One glutamate sits at the centre of this site, on a helix face crowded with acidic side chains and broken up by a few lysines and an arginine. The target is a VRR-NUC domain-containing protein from Eggerthellaceae, and the binder is an antibody Fv.

Target sequence: MRESKMQRDCIEWARKRYGADLLLVNIHGGGWSNKGFPDLLAMANGKVLAIELKGDSGYKVQPDQLVWQNRFAKSNTDYAVCTSLDEFKEKIREVFHL

Starting design, heavy then light chain: VH: QVQLQHSGGGLEQPGGSLRISCAASGFNVGEYRMSWVRQAPGKGLQWVSTIESESDETHYADSVRGRFTVSRDTSKNMVYLQMNSLRVEDTALYYCVKMGFINGFWGQGTLVTVSS VL: DIQMTQSPATLSVSPGETVTLSCRASQSVSLRLAWYRHKAGQAPMILVSGAHKRNSGAPARFSGSGYGTEFTLTITSLQSEDFAVYYCLQDLGHPYTFGQGTKVEVK

A model of the two together, with the target as the first chain:
């Protein structure tokens, strides 16, 4: 599954690169009652970035994901959709300046 | 401060080749998606190609696939577009673009004219 | 390919007005939508990325909204430099595609 591999690669890279300087929480799956919540939350230096990971096969946006995207927008909280490990690295660097 | 300086534009004949380039300062070209976008006379903006951050994975518009090659040299902080088998419809102002979530930036462009 | 359709094609307005430009995608692009202002003789300026995130250096009078297939750019209190062509771009899927542009011109 391309998204699950991408998620593992993103988490591994971020933890190796930044360690404790970047809080990275994996939300995908599990016991969460809020369907469509972003896959990852990244936090550092008082900033929060919600990250949704999408593979390269043209997956459609899920209806529940659109609800959360709108909620993050209304709360003025950064929300990014990343389609590759490279984009994930780019967003982390750009937002957190670590 | 981000800057993108273009070079290498000019006049070429159909079937010819040309390499255009973009020198970056204020950021590392290896850390961001870099795209080429063009605007033909009297037309809107058209995406041409993208090179991904770090991995150097590349993507092309159908109209240029197999003829154009995007690349970069991180040691010189340069992005290149090699244009082969040029056609009249490739005539356009070519922009180098730093893709970004917060700090995207466009160069001023370089003109490529293809005519006999 | 994902087609991006902008409306209106041309908008005639006076300085100081507030306007809203629209961009519709043929299929969902999530939040992968950017807005650019392109003044004749100048490089395009990125205004908004991620549908809502104002780019560094973009004036505060610009704001983006929308998700999925329908997006808007709002310009409050138009300035002289805002009479230009505006483009939306989706960068979720390859090929990346621009809308055809909206020309904002002085009334």
């Amino acid at each position: 599954m391309r998204e699950s591999k991408m998620q593992r690669d993103c988490i591994e890279w971020a933890r190796k690169r930044y360690g404790a300087d970047l809080l990275l929480v994996n939300i995908h799956g599990g016991g969460w009652s809020n369907k469509g919540f972003p896959d990852l939350l990244a936090m550092a230096n008082g900033k929060v970035l919600a990250i949704e990971l999408k593979g390269d096969s043209g997956y459609k946006v899920q209806p529940d994901q659109l609800v959360w995207q709108n909620r993050f927008a209304k709360s003025n909280t950064d929300y990014a959709v990343c389609t590759s490990l490279d984009e994930f690295k780019e967003k982390i660097r750009e937002v957190f300046h670590l | 401060q981000v800057q993108l300086q273009h070079s290498g534009g000019g006049l070429e004949q159909p079937g010819g080749s040309l390499r255009i380039s973009c020198a970056a300062s204020g950021f590392n070209v290896g850390e961001y998606r870099m795209s080429w976008v063009r605007q033909a006379p009297g037309k809107g903006l058209q995406w041409v190609s993208t090179i991904e951050s770090e991995s150097d994975e590349t993507h092309y518009a159908d109209s240029v696939r197999g003829r154009f090659t995007v690349s970069r040299d991180t040691s010189k902080n340069m992005v290149y577009l090699q244009m082969n088998s040029l056609r009249v419809e490739d005539t356009a102002l070519y922009y180098c673009v730093k893709m970004g979530f917060i700090n995207g930036f466009w160069g001023q462009g370089t003109l490529v004219t293809v005519s006999s | 390919d994902i087609q991006m359709t902008q409306s209106p094609a041309t908008l005639s307005v006076s300085p100081g007005e507030t306007v809203t430009l629209s961009c519709r995608a043929s299929q969902s692009v999530s939040l992968r939508l950017a807005w650019y202002r392109h003044k004749a003789g100048q490089a395009p300026m990125i205004l908004v990325s991620g549908a809502h995130k104002r780019n560094s250096g973009a004036p505060a009078r610009f704001s983006g909204s929308g998700y999925g297939t329908e997006f808007t750019l709002t310009i409050t209190s138009l300035q002289s430099e805002d009479f230009a062509v505006y483009y939306c771009l989706q960068d979720l899927g390859h090929p990346y595609t621009f809308g055809q542009g909206t020309k904002v011109e002085v009334k």

Structures and binding changes alike come from a computational model that scores predicted interfaces; nothing here is measured.

Binder residues carry the prefix H: or L:, and target residues carry none. Numbering runs sequentially along each chain, not by an antibody scheme.

That central glutamate is Glu94. In the starting model, the backbones of H:Phe101, H:Ile102 and H:Asn103 all hydrogen-bond to it. Asp86, Glu87 and Glu90 lie nearby, interspersed with Lys89, Lys91 and Arg93. The light chain covers a more nonpolar area around Ala73, Tyr79 and Val81. Each round tests mutations on the baseline, the best design so far.

## Round 1: CDR-H3, CDR-L2 and CDR-L3

Problem: Is the variant with H:Gly100→Lys, L:Lys53→His and L:Leu92→Phe a poorer binder of the target than the baseline?

Solution: Yes, it is predicted to be a far poorer binder, and the baseline stands. L:Lys53 starts out in a salt bridge with Asp78, while H:Gly100 and L:Leu92 only graze the target. The model places none of the replacements reliably. Histidine's weaker positive charge may serve Asp78 less well, but the three mutations can't be separated.

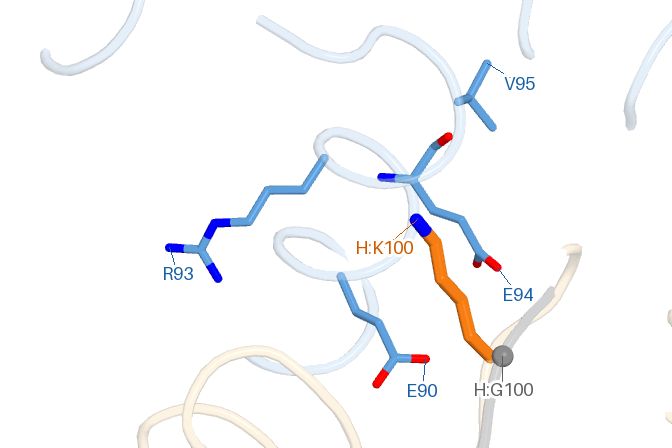
H:Gly100→Lys in orange, with the old residue in gray, laid onto the earlier pose beside the target's Glu90, Arg93, Glu94 and Val95 in blue. These views use one predicted model apiece and draw its polar contacts as dashes; the description keeps to bonds found in a majority of the models.

## Round 2: three positive charges

Problem: Does the variant with H:Glu31→Arg, H:Tyr32→Arg and H:Ser53→Lys retain less affinity for the target than the baseline?

Solution: Yes, it is predicted to retain far less, so none of the three is kept. In the baseline, H:Glu31 lies against Arg93, H:Tyr32 covers Glu90 and Glu94, and the side chain of H:Ser53 hydrogen-bonds to the backbone of Asp86. No dependable new contacts emerge. One likely problem is H:Arg31, which would bring a positive charge up to Arg93.

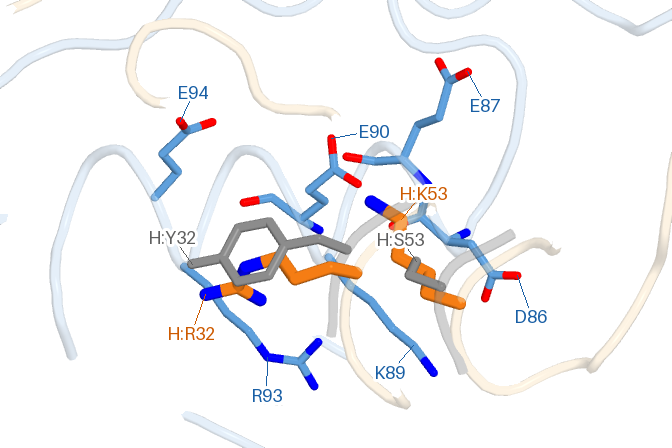
H:Tyr32→Arg and H:Ser53→Lys laid onto the earlier pose, near Asp86, Glu87, Lys89, Glu90, Arg93 and Glu94.

## Round 3: aromatics in CDR-H2 and CDR-H3

Problem: How does binding shift, if at all, with H:Glu54→Tyr and H:Phe101→Trp?

Solution: It is predicted to shift downward, and the baseline is unchanged. H:Glu54 forms salt bridges with Lys89 and Arg93. H:Phe101 rests against Asp78, Ala80, Lys91 and Val95, and its backbone bonds to Glu94. The variant's own contacts are too uncertain to read. Tyrosine has no negative charge to offer the two basic residues, which may explain part of the loss.

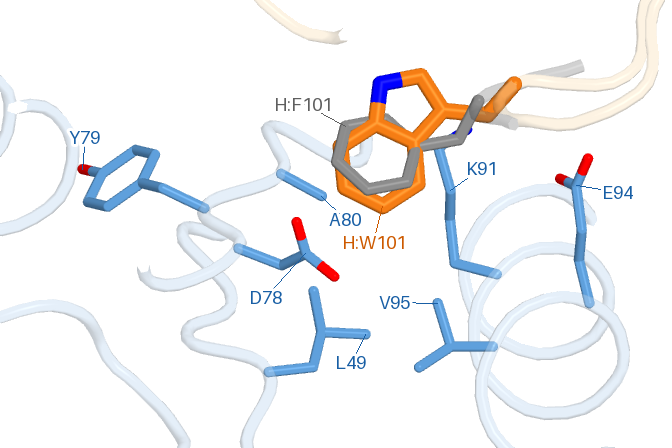
H:Phe101→Trp near Leu49, Asp78, Tyr79, Ala80, Lys91, Glu94 and Val95.

## Round 4: basic residues facing glutamates

Problem: Do H:Arg33→Tyr, in CDR-H1, and H:Lys98→Arg, in CDR-H3, impair binding to the target?

Solution: Yes, binding is predicted to be badly impaired, and both mutations are dropped. H:Arg33 makes a salt bridge with Glu90 and also reaches it through its backbone, although Lys91 is a like-charged neighbour. H:Lys98 has only slight contact with Glu94. Neither new side chain gets a trustworthy position. Since H:Lys98→Arg preserves charge, the loss of positive charge at H:33 is the likelier culprit, though the pair isn't separated.

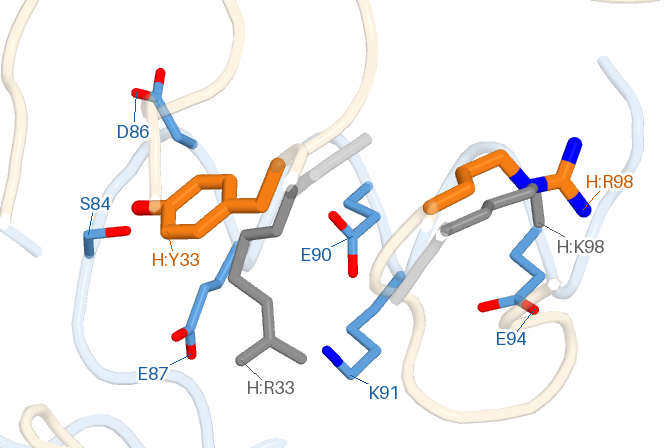
H:Arg33→Tyr and H:Lys98→Arg laid onto the earlier pose, near Ser84, Asp86, Glu87, Glu90, Lys91 and Glu94.

## Round 5: the light chain's nonpolar patch

Problem: Is the variant with L:Leu31→Ile, in CDR-L1, and L:His52→Phe, in CDR-L2, a poorer binder than the baseline?

Solution: No, it is predicted to be a better binder, and both mutations join the baseline. L:Leu31 touches Gln69 and Tyr79; L:Ile31 keeps both and adds Val81. L:Phe52 stays against Ala73, where histidine was. H:Phe101 also picks up Tyr79. More nonpolar surface against a nonpolar patch is a plausible reason, but credit belongs to the pair.

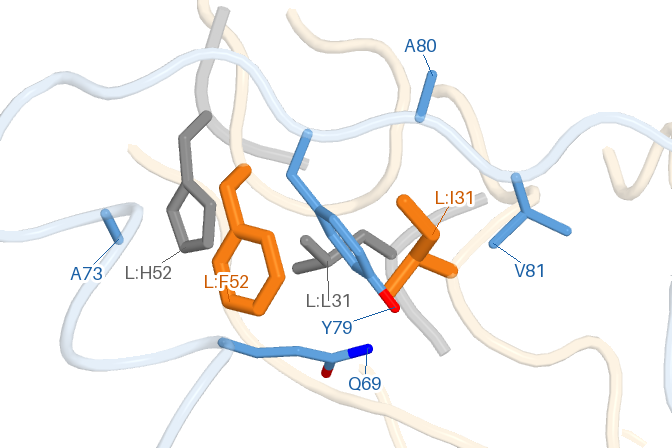
L:Leu31→Ile and L:His52→Phe against Gln69, Ala73, Tyr79, Ala80 and Val81.

## Round 6: three loops at once

Problem: Does the variant with H:Ser53→Gly, H:Gly100→Gln and L:Ser30→Asp retain less affinity than the baseline?

Solution: No, it is predicted to retain about the same, so the baseline stays put. L:Asp30 gains a salt bridge with Lys54 and a hydrogen bond to Gln69, and H:Gln100 now covers Glu94. Against that, H:Gly53 merely skims Asp86 and Glu90, H:Tyr32 leaves Glu94, and the salt bridges from H:Arg33 to Glu90 and H:Lys98 to Glu94 disappear. Gains and losses in polar contact may roughly cancel.

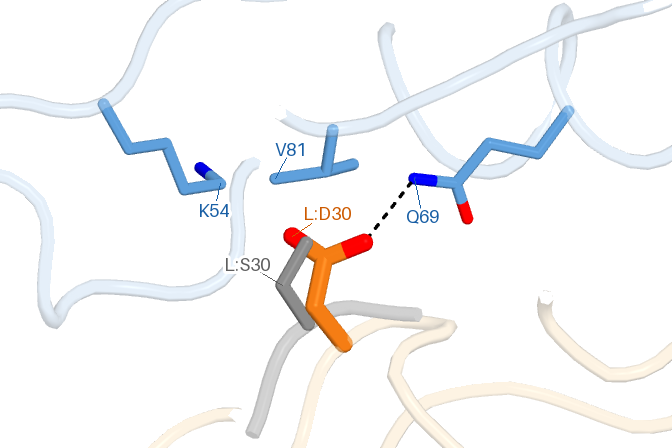
L:Ser30→Asp near Lys54, Gln69 and Val81.

## Round 7: two glycines and a tryptophan

Problem: How does binding shift, if at all, with H:Ser55→Gly, H:Phe101→Trp and L:Ile31→Gly?

Solution: It is predicted to shift sharply downward, leaving the baseline as it was. H:Ser55 bonds to Asp86 through both backbone and side chain, H:Phe101 spans Asp78, Tyr79, Lys91 and Val95, and L:Ile31 covers Gln69, Tyr79 and Val81. The model can't settle the replacements. Glycine brings no side chain to either site, a probable cost, but the shares of blame are unknown.

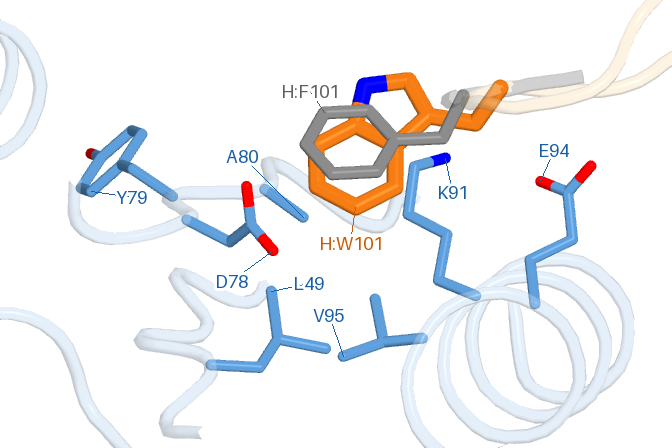
H:Phe101→Trp, now tested on the updated baseline, near Leu49, Asp78, Tyr79, Ala80, Lys91, Glu94 and Val95.

## Round 8: polar touches on the light chain

Problem: Do L:Ser28→Asn, in CDR-L1, and L:Phe52→Tyr, in CDR-L2, impair binding to the target?

Solution: No; binding is predicted to stay about level, and neither mutation is carried forward. L:Ser28 touches Tyr59 and its side chain bonds to that residue's backbone, whereas L:Asn28 sits against Val61. L:Tyr52 holds on to Ala73, and H:Phe101 loses Tyr79. Tyrosine keeps the aromatic ring, which may be why position 52 tolerates it.

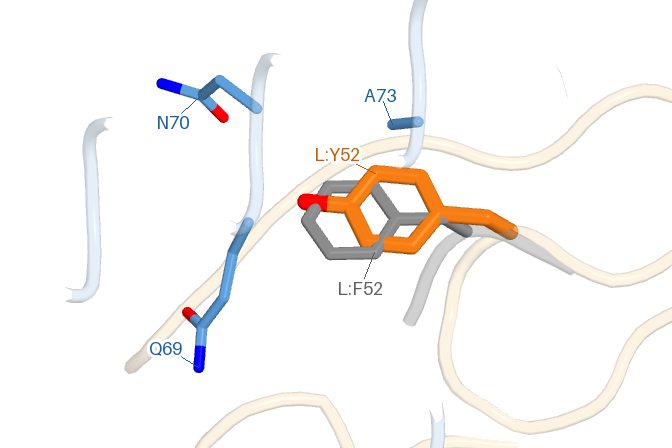
L:Phe52→Tyr near Gln69, Asn70 and Ala73.

## Round 9: isoleucines in CDR-L1 and CDR-L3

Problem: Is the variant with L:Arg32→Ile and L:Leu92→Ile a poorer binder of the target than the baseline?

Solution: Yes, a far poorer binder by prediction, and the baseline holds. L:Arg32 does several jobs: a salt bridge with Glu87, a side-chain hydrogen bond to the backbone of Val81, and contact with Val81 itself. L:Leu92 just grazes Thr83. The new contacts are unresolved. Isoleucine can't replace arginine's charge, a likely cause, though L:Leu92→Ile may contribute.

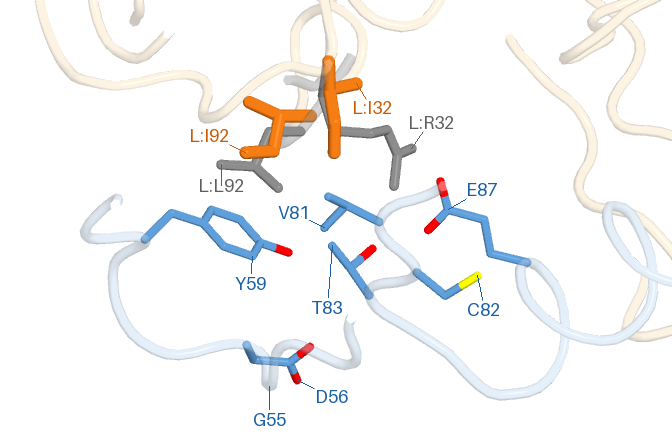
L:Arg32→Ile and L:Leu92→Ile near Gly55, Asp56, Tyr59, Val81, Cys82, Thr83 and Glu87.

## Round 10: trimming two loops

Problem: Does the variant with H:Ile102→Val, L:Lys53→Gly and L:Leu92→Phe retain less affinity than the baseline?

Solution: Yes, it is predicted to retain far less, so all three are discarded. H:Ile102 lies along Glu94 and Val95 and bonds to Glu94 through its backbone; L:Lys53 pairs with Asp78; L:Leu92 has a marginal contact with Thr83. The replacements have no reliable placement. Glycine leaves Asp78 without its opposite charge, a probable contributor, but the bundle isolates nothing.

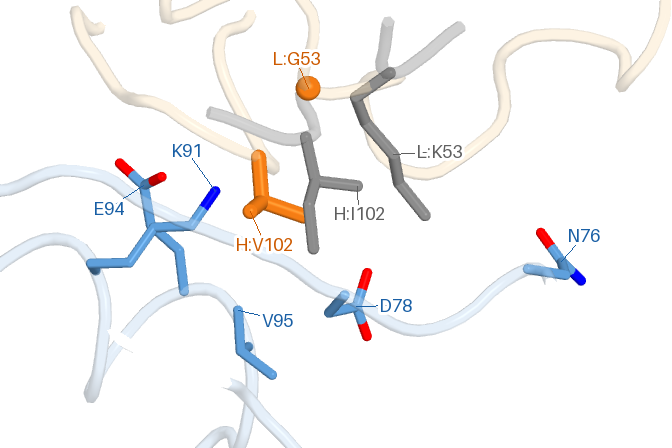
H:Ile102→Val and L:Lys53→Gly near Asn76, Asp78, Lys91, Glu94 and Val95.

## Round 11: one mutation on each chain

Problem: How does binding shift, if at all, with H:Arg33→Asn and L:Phe52→Ile?

Solution: It is predicted to shift steeply downward, and the baseline is kept. H:Arg33 is again in a salt bridge with Glu90, and L:Phe52 rests on Ala73. Nothing firm can be said about the variant's contacts. Asparagine is polar but uncharged, so it probably answers Glu90 less well. How much L:Ile52 adds to the loss is unclear.

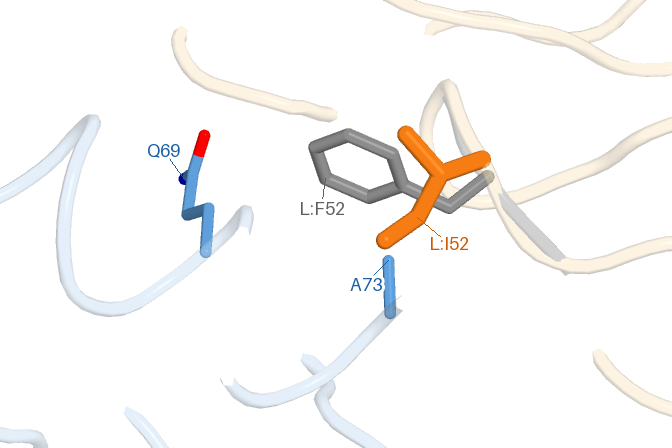
L:Phe52→Ile laid onto the earlier pose, near Gln69 and Ala73.

## Round 12: CDR-H3 and CDR-L1

Problem: Do H:Met99→Tyr and L:Ile31→Gln impair binding to the target?

Solution: No; binding is predicted to be left about where it was, and the baseline doesn't change. L:Gln31 trades Gln69 for side-chain hydrogen bonds to the backbones of Tyr79 and Val81, while still covering that strand. H:Tyr99 finds no lasting partner. Elsewhere, H:Ser53 switches from Asp86 to Glu90, and H:Arg33 loses its salt bridge there. New polar contacts may offset the lost ones.

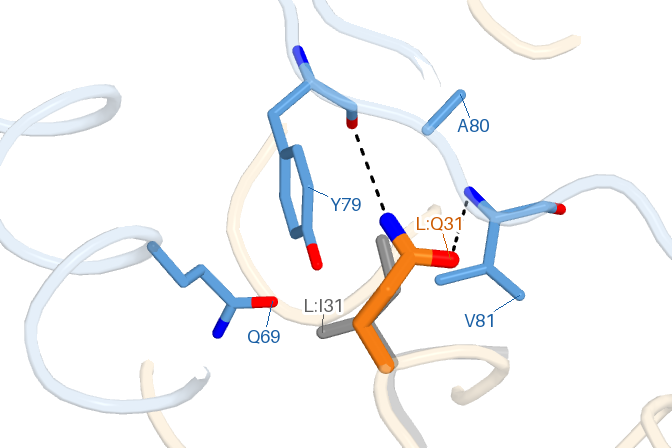
L:Ile31→Gln near Gln69, Tyr79, Ala80 and Val81.

## Round 13: two large contact residues

Problem: Is the variant with H:Phe101→Met and L:Arg32→Trp a poorer binder than the baseline?

Solution: Yes, it is predicted to be far poorer, and neither mutation stays. H:Phe101 spans Asp78, Tyr79, Lys91 and Val95, while L:Arg32 pairs with Glu87 and bonds to the backbone of Val81. The model offers no clear replacement contacts. Tryptophan, like isoleucine in Round 9, has no charge for Glu87, a likely part of the loss; methionine's share is unknown.

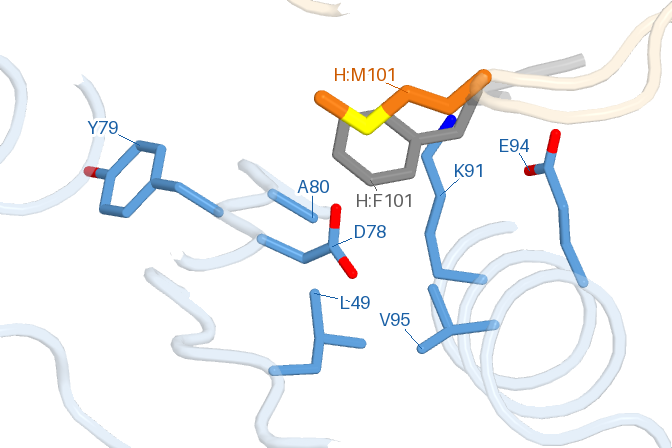
H:Phe101→Met near Leu49, Asp78, Tyr79, Ala80, Lys91, Glu94 and Val95.

## Round 14: a shorter acid in CDR-H2

Problem: Does the variant with H:Glu54→Asp and L:Gly93→Val, in CDR-L3, retain less affinity than the baseline?

Solution: No, it is predicted to hold more, and both mutations enter the baseline. H:Glu54 has salt bridges with Lys89 and Arg93; H:Asp54 keeps the one with Arg93 and still touches Lys89. The backbone of H:Glu31 gains a bond to Arg93, though L:Ile31 loses Gln69. The shorter acid may simply fit better while keeping its charge. L:Val93 has no steady contact, so its role is unexplained.

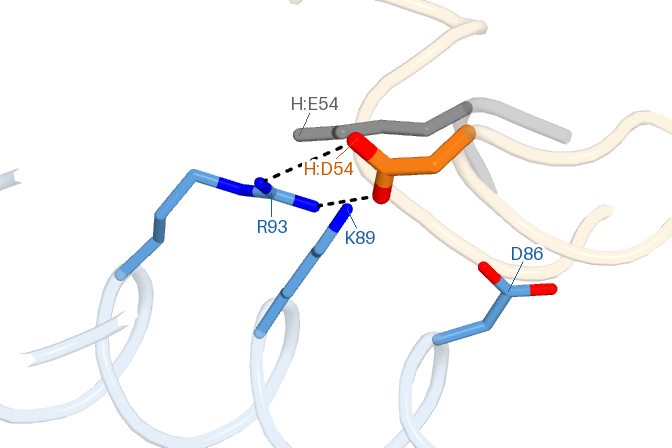
H:Glu54→Asp near Asp86, Lys89 and Arg93.

## Round 15: leucines on both chains

Problem: How does binding shift, if at all, with H:Ser53→Leu and L:Ile31→Leu?

Solution: It is predicted to shift far downward, so the baseline remains. H:Ser53 bonds through its side chain to the backbone of Asp86, and L:Ile31 covers Tyr79 and Val81. The leucines' contacts can't be read with confidence. Glycine at H:53 held level in Round 6, so losing that bond may matter less than leucine's bulk. L:Leu31 was in the starting design, but its effect here isn't isolated.

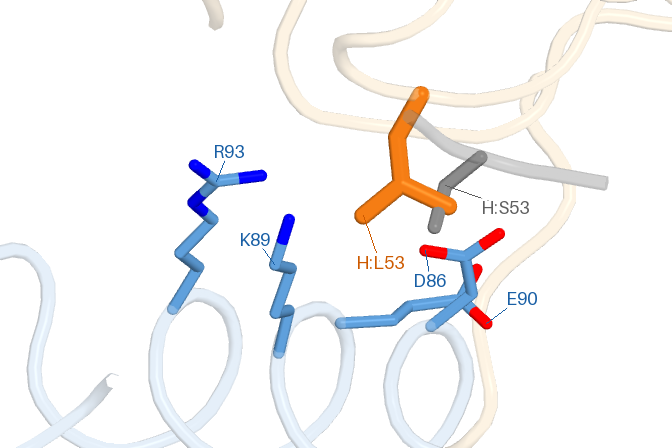
H:Ser53→Leu near Asp86, Lys89, Glu90 and Arg93.

## Round 16: a hydroxyl added, a ring removed

Problem: Do H:Tyr32→Val, H:Phe101→Tyr and L:Asn55→Gln, in CDR-L2, impair binding to the target?

Solution: No, they are predicted to improve it, and all three are carried forward. H:Tyr101 keeps Asp78, Lys91, Val95 and the backbone bond to Glu94, and its side chain adds hydrogen bonds to Asp78 and the backbone of Tyr79. H:Val32 keeps Glu90 but gives up Glu94, and H:Arg33 loses its salt bridge with Glu90. L:Gln55 touches nothing steadily. Tyrosine's added polarity is a plausible benefit, not an isolated one.

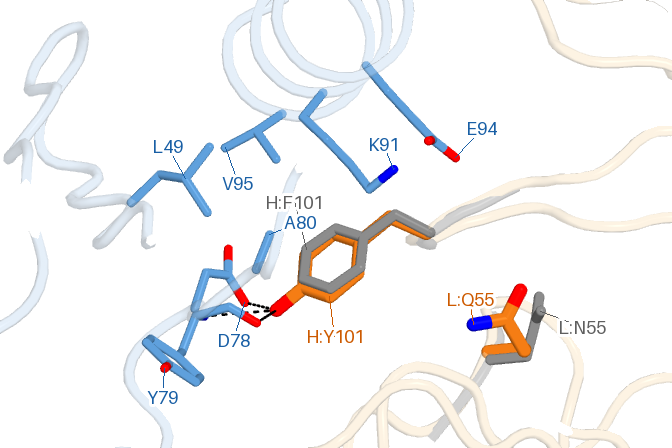
H:Phe101→Tyr and L:Asn55→Gln, with Leu49, Asp78, Tyr79, Ala80, Lys91, Glu94 and Val95 drawn.

## Round 17: three heavy-chain positions

Problem: Is the variant with H:Gly30→Asp, H:Val32→Tyr and H:Met99→Asn a poorer binder than the baseline?

Solution: Yes, it is predicted to be a poorer binder, and the baseline stands. H:Tyr32 regains Glu94 alongside Glu90, H:Asn99 grazes Glu90 much as methionine did, and H:Asp30 has no steady contact. These contacts don't explain the drop. An extra negative charge near an acidic surface is one possible reason.

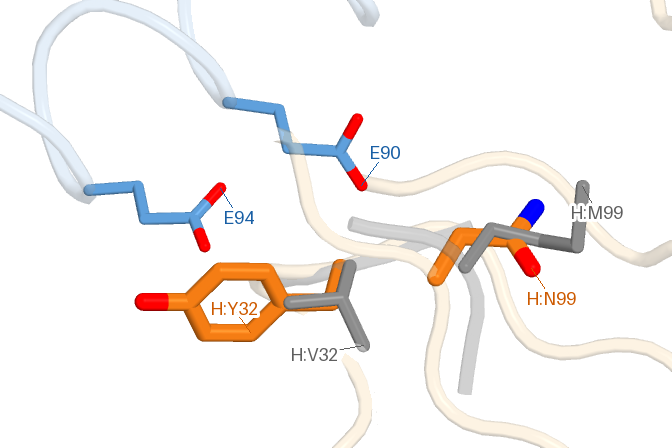
H:Val32→Tyr and H:Met99→Asn near Glu90 and Glu94.

## Round 18: CDR-H1 and CDR-H3 as a pair

Problem: Does the variant with H:Val32→Tyr and H:Met99→Asn retain less affinity than the baseline?

Solution: No, it is predicted to retain about the same, so neither mutation is adopted. H:Tyr32 touches Glu90 and Glu94, and H:Asn99 now hydrogen-bonds to Glu90. These extra contacts bring no predicted gain. The only difference from Round 17 is the absence of H:Asp30, which points to that aspartate as the source of the earlier loss, at least in this setting.

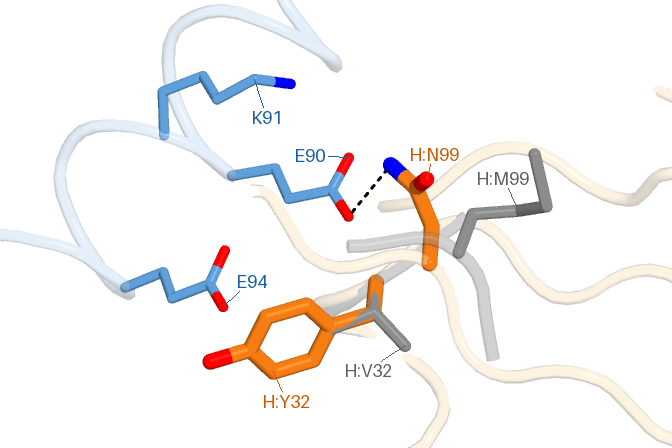
H:Val32→Tyr and H:Met99→Asn near Glu90, Lys91 and Glu94.

The best design overall is the Round 16 baseline, predicted to bind far better than the start, with moderate confidence in its interface.

Final design, heavy then light chain: VH: QVQLQHSGGGLEQPGGSLRISCAASGFNVGEVRMSWVRQAPGKGLQWVSTIESDSDETHYADSVRGRFTVSRDTSKNMVYLQMNSLRVEDTALYYCVKMGYINGFWGQGTLVTVSS VL: DIQMTQSPATLSVSPGETVTLSCRASQSVSIRLAWYRHKAGQAPMILVSGAFKRQSGAPARFSGSGYGTEFTLTITSLQSEDFAVYYCLQDLVHPYTFGQGTKVEVK

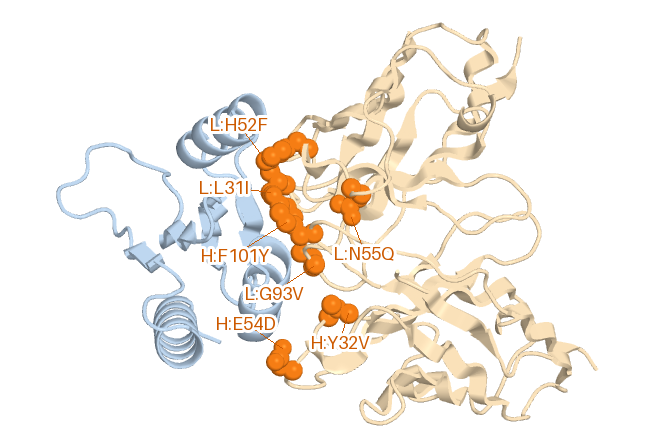
The whole final complex, with the target in pale blue, the binder in pale orange, and the side chains that differ from the start as orange spheres.

## What this target wants from a binder

The predictions favor matching the site's charges one by one. Positive side chains suit H:33, L:32 and L:53, where arginine, arginine and lysine face Glu87 or Glu90, Glu87, and Asp78. Every round that replaces one of them is predicted to fall far, though always alongside other mutations. H:54 wants a negative charge for Arg93, with aspartate in the best design.

CDR-H3 anchors on Glu94 through the backbones of H:101, H:102 and H:103. At H:101 the predictions favor tyrosine; tryptophan and methionine appear only in losing combinations. H:53 seems to prefer a small residue, since serine and glycine hold up while lysine and leucine appear in steep losses. Serine at H:55 is worth keeping for its bonds to Asp86.

On the light chain, L:31 favors isoleucine, with glutamine tolerated, and L:52 favors an aromatic, phenylalanine or tyrosine. H:32 accepts valine or tyrosine.

What to avoid is an added acid at H:30, the best-isolated loss here, and, more tentatively, arginine at H:31 opposite Arg93. Changes at L:92 occur only in losing rounds, so leaving it alone is the cautious choice. The benefits of L:Val93 and L:Gln55 remain unproven, because neither has a steady contact and neither was tested alone.